Mutating a nanobody against a DUF6795 domain

An arginine that lies close to two aspartates marks this site on the DUF6795 domain-containing protein from Rhodovulum sp. P5. Beside that charged cluster run strands and loops bearing valine, leucine and glycine. The binder is a nanobody (VHH) of 117 residues.

Target sequence: MGKTLIYASAMSGQLVDGSGRPAAGVTITRTWQTSSKTGSDSTTTDDDGRFAFGSVEQRSLFGGLNPGTPLIDQQFTHDMTGTPKMFLRMSKRSFGPNSELDGRPINLVCRADTDPEPGPGPILSSTCRILD

Starting nanobody: DVQLVESGGGVVQPGGSLRLSCVASGYDVSDYDNGWYRQAPGKEREKVAHILVTGIIWYADSAKGRFTISRDESKNTVYLQMNSLRPEDTAAYYCRAREPFGDDEYWGQGTLVTVSS

In silico complex, binder last:
Amino acid sequence: MGKTLIYASAMSGQLVDGSGRPAAGVTITRTWQTSSKTGSDSTTTDDDGRFAFGSVEQRSLFGGLNPGTPLIDQQFTHDMTGTPKMFLRMSKRSFGPNSELDGRPINLVCRADTDPEPGPGPILSSTCRILD
Amino acid sequence: DVQLVESGGGVVQPGGSLRLSCVASGYDVSDYDNGWYRQAPGKEREKVAHILVTGIIWYADSAKGRFTISRDESKNTVYLQMNSLRPEDTAAYYCRAREPFGDDEYWGQGTLVTVSS
């Protein structure tokens, strides 16, 4: 029972620098925000520069009444150079899984040392490519 | 079943060349991140090079300029061309395949490279 509201979908990424070196041991911070709620979690890249986040879920206590369409802003920063730098920004416009990428699994390969640009696809800004 | 088989190791003199091959079965090399590692006696295993699914290539400083990683999808094989070999390159060399966004990784059994006079 209960509807699960997903504020940020599970996702996987890989962070590399300009030489193609894995950005290993780097802290990645995901911050998500609605008009009324915010949250943050962090993970550390492995030896291959990979990181993953689980879904941020809350259960509805009232049987899933639809409070309208959410607008959830998600930003990801890395600390490779000691100062947080944003490398990925996504919006989420429903509480369903993977709505950030129109239902596609979120698997990204990102550069640590370039400036974010719009895209790819529905991503607002990133240094990333979507990997199918 | 996934299997990686290395070959091409041997004994060479300093300055010589060897080409290592890693023949994969059970998966397409183009669908995995592929790498070469080595372990000299008494030392920790170290990464030498990789070629990612995206085509991104990287070399350790000890290999840069002398080693070239490549893959041949038609033969389902990953190569490490090693030129200008030095005694400190003496090690067992291992190929590795890792799923781009999963937990599975596979290692070969290794091929021995000895560089000596």

Nothing here is measured in a laboratory: all structures and outcomes are computed predictions. Residues are numbered sequentially along each chain, rather than by an antibody scheme. Every mutation is in the nanobody, and each trial is compared with the parent, meaning the best design so far.

Trial 1. Problem: In the nanobody's CDR3, F101 rests against target residues S12, G13, N107, L108 and L131. Is F101L predicted to weaken or strengthen binding? Solution: It weakens predicted binding, and the parent stays. The variant cannot be placed reliably on the target, so its contacts are unknown. Leucine is still hydrophobic, but probably cannot cover the surface that a flat aromatic ring does.

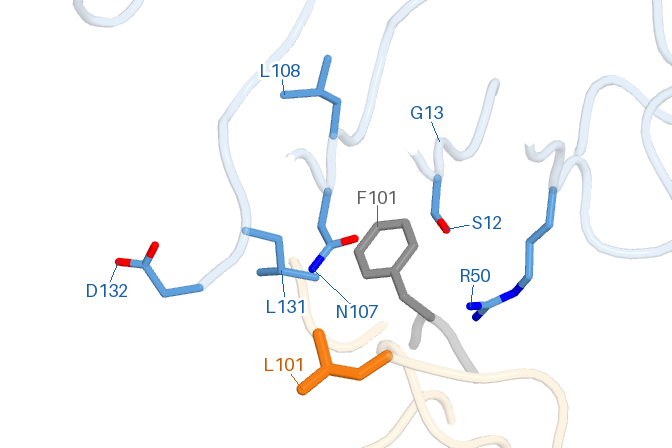
F101L is overlaid on the parent's pose near target S12, G13, N107, L108 and L131, with the old side chain gray, the new one orange and target residues blue. Throughout, dashed lines are the polar contacts of just the one model drawn; the text follows the consensus of the predictions, so the two can differ.

Trial 2. Problem: L52 in CDR2 only grazes target Q14 and V16, while P100 in CDR3 brushes target R50 and L131. Are L52N and P100G together expected to harm or help the complex? Solution: They are very harmful in the prediction and are dropped. No dependable binding arrangement emerges. Asparagine makes a hydrophobic position polar and glycine frees a backbone that proline restrains, so either could unsettle its loop. This trial cannot separate the two.

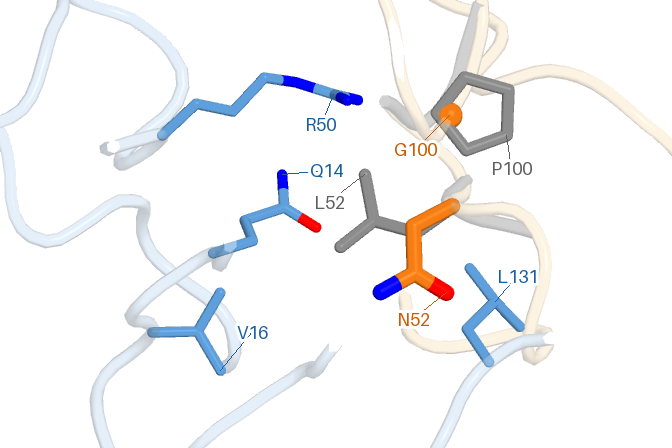
L52N and P100G are overlaid on the parent's pose beside target Q14, V16, R50 and L131.

Trial 3. Problem: D28 in CDR1 has no lasting contact with the target, and T54 in CDR2 lies against target V109. Does combining D28T with T54V give a predicted gain in affinity? Solution: Yes, predicted affinity improves, and both mutations enter the parent. T28 still has no regular partner. V54 keeps the contact with target V109, adds one with target R129, and hydrogen-bonds to R129 through its backbone. Replacing a hydroxyl with a methyl plausibly suits this nonpolar spot, although neither mutation is tested alone and the credit cannot be assigned.

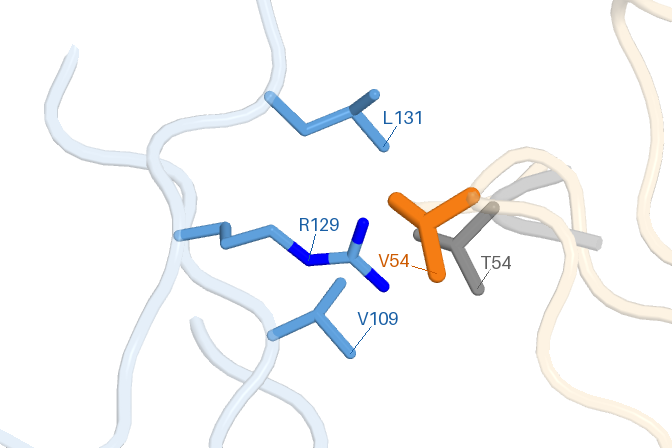
T54V is shown with target V109, R129 and L131.

Trial 4. Problem: CDR2 residue L52 makes only glancing contact with target Q14 and V16. Classify predicted binding after L52T as increased, decreased or unchanged. Solution: It is greatly decreased, so leucine stays. The variant's position on the target is uncertain. Such light contacts do not explain so large a loss, and leucine may instead support the shape of CDR2. That would also fit trial 2, where another smaller, polar residue takes its place.

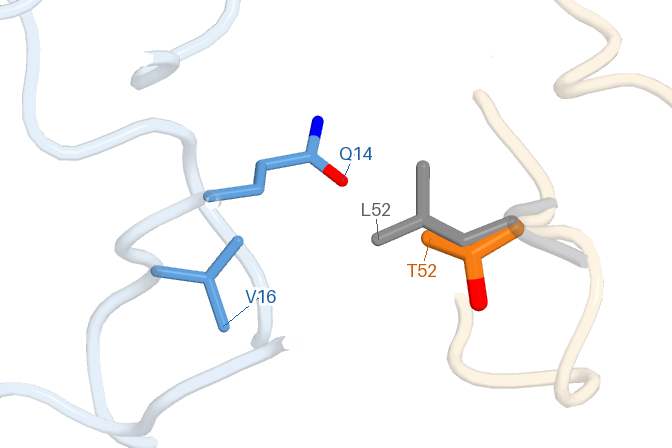
L52T is overlaid on the parent's pose next to target Q14 and V16.

Trial 5. Problem: In the parent carrying T28 and V54, the ring of CDR3 residue F101 contacts target N107 and L131. Is F101L neutral for predicted binding in this background? Solution: No, it is strongly detrimental and is discarded. As in trial 1, the modelled complex is unreliable. Although phenylalanine has fewer partners in this parent, its size and shape still appear to matter.

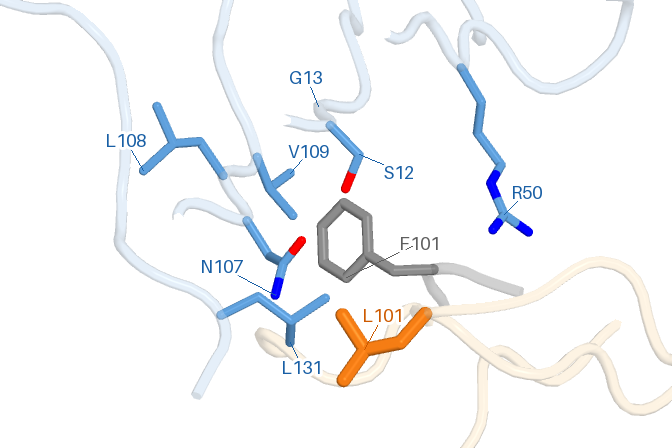
F101L is shown among target S12, G13, N107, L108 and L131.

Trial 6. Problem: D33 in CDR1 sits just within reach of target Q14 and R50. Is D33N expected to weaken or strengthen binding? Solution: It strengthens predicted binding by a large margin and is carried forward. N33 forms a hydrogen bond with target Q14. Asparagine is about the size of aspartate, but it is uncharged and can donate hydrogen bonds as well as accept them. A neutral amide probably pairs better with glutamine and costs less to shield from water.

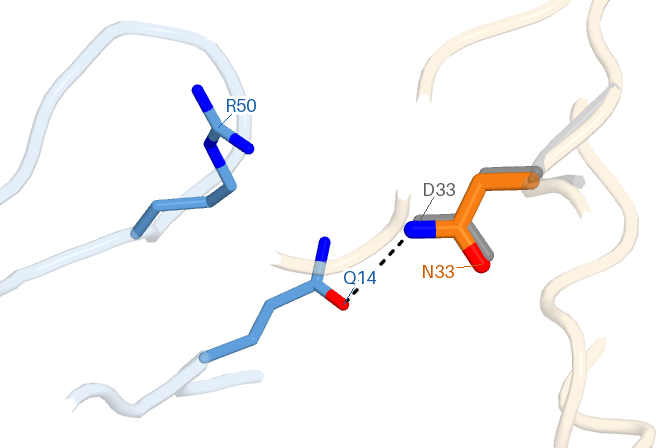
D33N is shown beside target Q14 and R50.

Trial 7. Problem: R98 in CDR3 forms salt bridges with target D46 and D48, and also presses against the like-charged target R50. Is R98Y harmful or helpful to the modelled complex? Solution: It is harmful, and arginine is retained. Y98 hydrogen-bonds to target Q14 and touches target D48 and R50, but both of this position's salt bridges vanish. The nanobody's R96 also ends up near the positive charge of target R50. Pairing with the two aspartates seems worth more than anything the tyrosine adds.

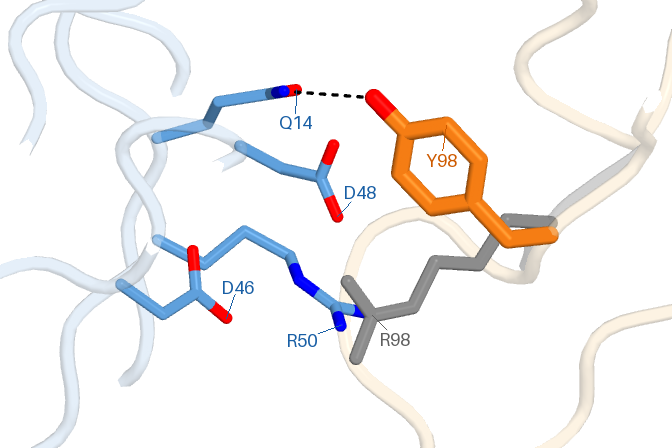
R98Y is shown with target Q14, D46, D48 and R50.

Trial 8. Problem: G102 in CDR3 uses its backbone to hydrogen-bond with target R50. Is G102R predicted to be a gain-of-affinity mutation? Solution: No, it reduces predicted affinity, and the parent stands. The backbone bond survives, so the contacts give no direct explanation. An extra positive charge near target R50 may be unfavorable, or the loop may need the backbone freedom of glycine.

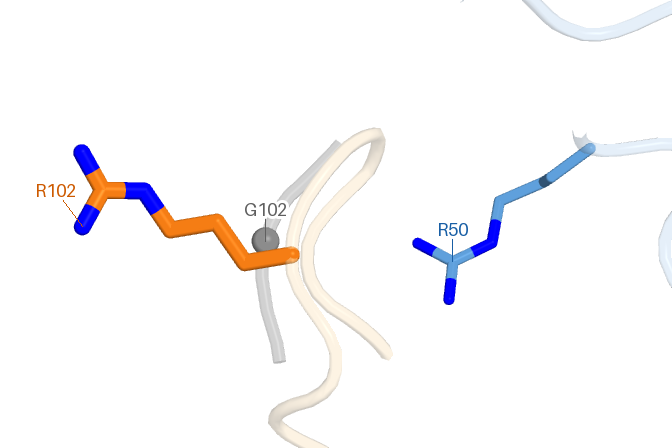
G102R is shown next to target R50.

Trial 9. Problem: R96 in CDR3 makes a salt bridge with target D48. Classify the computed effect of R96K on binding as increased, decreased or unchanged. Solution: Computed binding is decreased, so R96 remains. K96 makes the same salt bridge, and no lost contact accounts for the result. Arginine's flat guanidinium group can offer a carboxylate two hydrogen bonds at once, a geometry that lysine may match poorly.

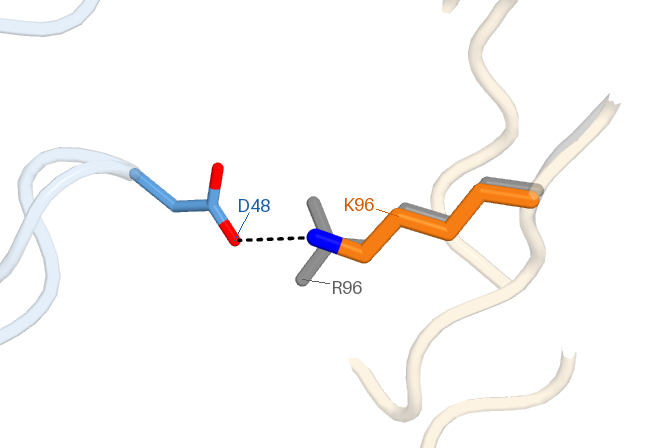
R96K is shown next to target D48.

Trial 10. Problem: V53 in CDR2 leans on target L131. Is V53I a neutral change as far as predicted binding goes? Solution: No, it is detrimental, and valine is kept. I53 touches the same target leucine and gains no other partner, which leaves the loss unexplained. Perhaps valine already fills the available space and one more carbon crowds it.

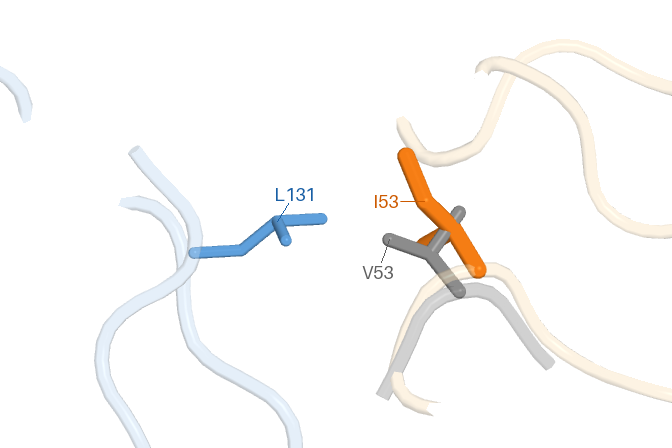
V53I is shown against target L131.

Trial 11. Problem: In the current parent, CDR3 residue P100 touches target L131, and its backbone hydrogen-bonds to target R50. Does P100F weaken or strengthen modelled binding? Solution: It weakens it sharply and is not adopted. F100 keeps both interactions and also reaches target G13, Q14, N107 and V109. However, the nanobody's F101 loses touch with target G13 and L108, and framework residue K47 loses its salt bridge to target D48. The new ring probably competes with its neighbor and shifts the binder, while the loop gives up proline's rigidity. More contacts at one position need not make a better interface.

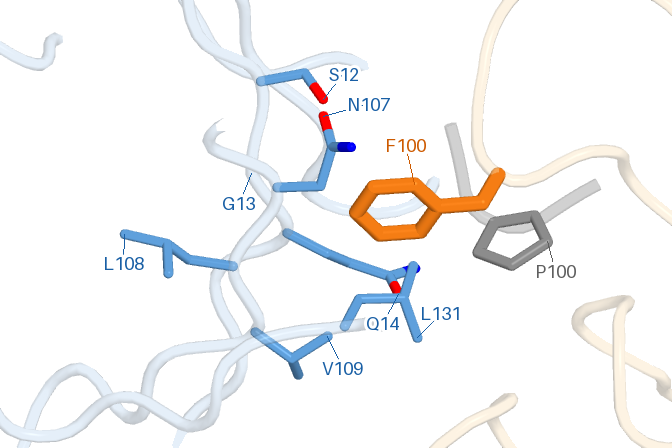
P100F is shown among target G13, Q14, N107, V109 and L131.

Trial 12. Problem: I57 in CDR2 skims target S19 and G20, while F101 in CDR3 now lies against target S12, G13, N107, L108 and L131. Are I57M and F101A together predicted to harm or help the complex? Solution: They harm it severely, and neither is kept. The prediction settles on no trustworthy placement. Given the two F101L results, removing the ring is the likelier cause, but a contribution from I57M cannot be excluded.

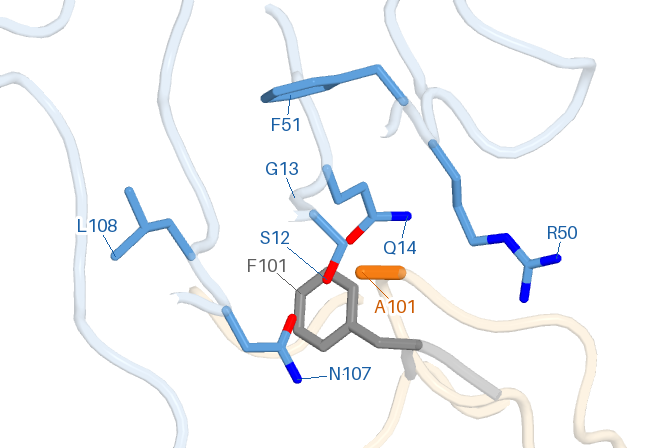
F101A is shown near target S12, G13, N107 and L108.

Trial 13. Problem: The parent's CDR3 residue F101 spans target S12, G13, N107, L108 and L131. Is F101W expected to give a gain in affinity? Solution: No, expected affinity falls steeply, and phenylalanine stays. W101 retains target N107 and L131 but misses the other three. The larger double ring probably cannot seat as deeply. Taken with the leucine and alanine variants, this suggests a space closely matched to phenylalanine.

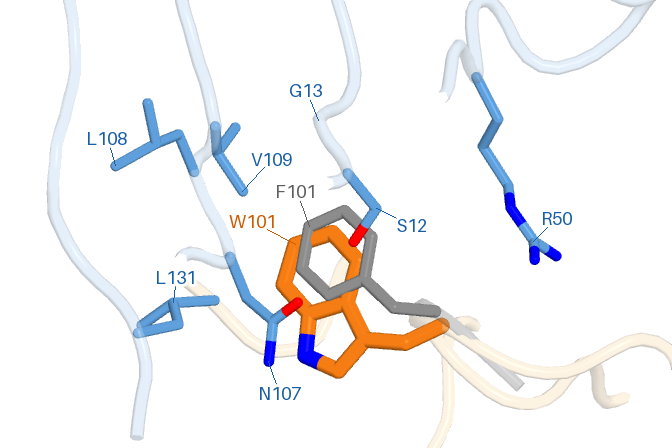
F101W is shown among target S12, G13, N107, L108 and L131.

Trial 14. Problem: H50 in the nanobody's CDR2 hydrogen-bonds to the backbone of target G20 and rests on target P22. Classify predicted binding after H50Q as increased, decreased or unchanged. Solution: It is much decreased, and the parent is unaltered. Q50 loses the hydrogen bond and only brushes target G20, P22 and D48. Histidine's rigid ring likely does two jobs that flexible glutamine cannot combine here: aiming a polar group at the backbone and presenting a flat face to proline.

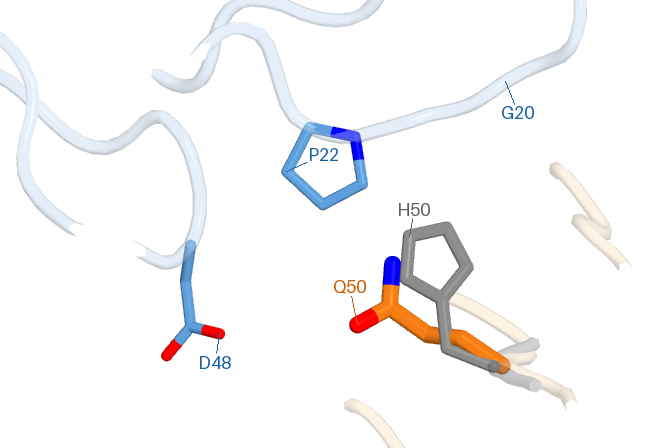
H50Q is shown with target G20, P22 and D48.

Trial 15. Problem: I56 in CDR2 sits against target G20 and R111. Is I56P neutral for computed binding? Solution: No, it is highly detrimental and is set aside. The variant has no clear docking position. Proline lacks both isoleucine's reach and a backbone NH, so it may distort CDR2 as well as removing nonpolar contact.

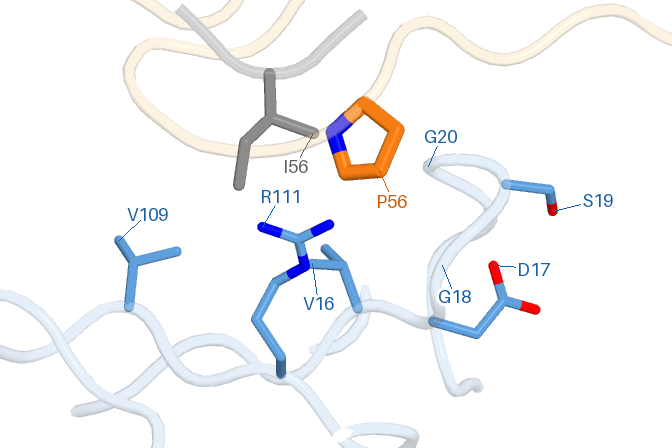
I56P is overlaid on the parent's pose near target G20, V109 and R111.

Trial 16. Problem: W58 in CDR2 covers target S19, G20 and R21. Is W58N predicted to weaken or strengthen binding? Solution: It weakens predicted binding, so tryptophan remains. N58 still touches target G20 and R21 and gains a hydrogen bond to the backbone of target S19, but the nanobody's K47 loses its salt bridge with target D48. The broad ring probably steadies the binder on this loop better than a small amide can.

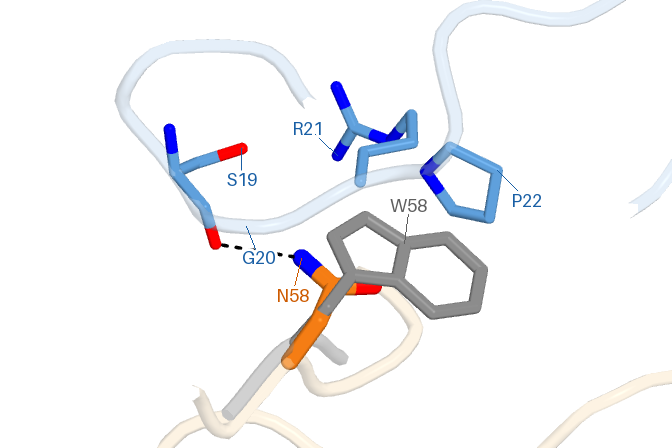
W58N is shown beside target S19, G20, R21 and P22.

The best design overall comes from trial 6 and carries D28T, D33N and T54V. Its predicted binding is far better than that of the starting nanobody, and its interface is modelled with confidence.

Final nanobody: DVQLVESGGGVVQPGGSLRLSCVASGYTVSDYNNGWYRQAPGKEREKVAHILVVGIIWYADSAKGRFTISRDESKNTVYLQMNSLRPEDTAAYYCRAREPFGDDEYWGQGTLVTVSS

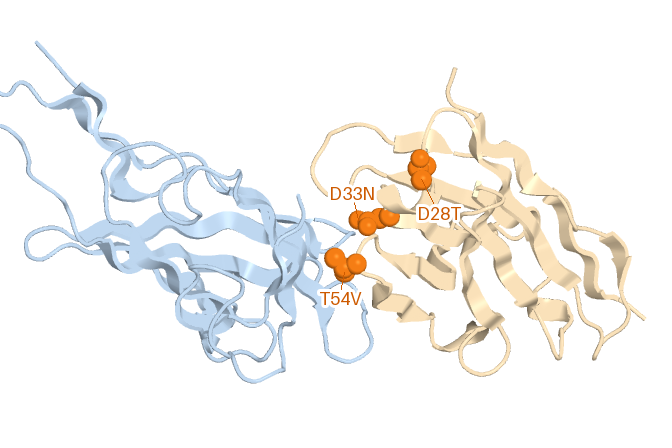
The final complex is shown with the target pale blue, the nanobody pale orange and the side chains that differ from the start as orange spheres.

What does this target want from a binder? At its charged cluster, the predictions favor binder arginines at 96 and 98 facing target D48 and D46, with binder K47 also bridging to D48. Target R50 is met by backbone hydrogen bonds from binder residues 99, 100 and 102, and proline at 100 and glycine at 102 outperform the replacements tried. Target Q14 is best served by a neutral amide at binder position 33.

For packing, the predictions favor phenylalanine at binder position 101, against target S12, G13, N107, L108 and L131. In CDR2 they favor leucine at 52 and valine at 53. Valine at 54 meets target V109 and R129, though its benefit is seen only together with D28T. The target loop from S19 to P22 pairs with binder histidine at 50, isoleucine at 56 and tryptophan at 58.

On the binder, the predictions argue against resizing F101, adding bulk at 53, 100 or 102, putting a polar residue at 52 or proline at 56, and giving up the rings at 50 and 58 or the arginines that face the target's aspartates.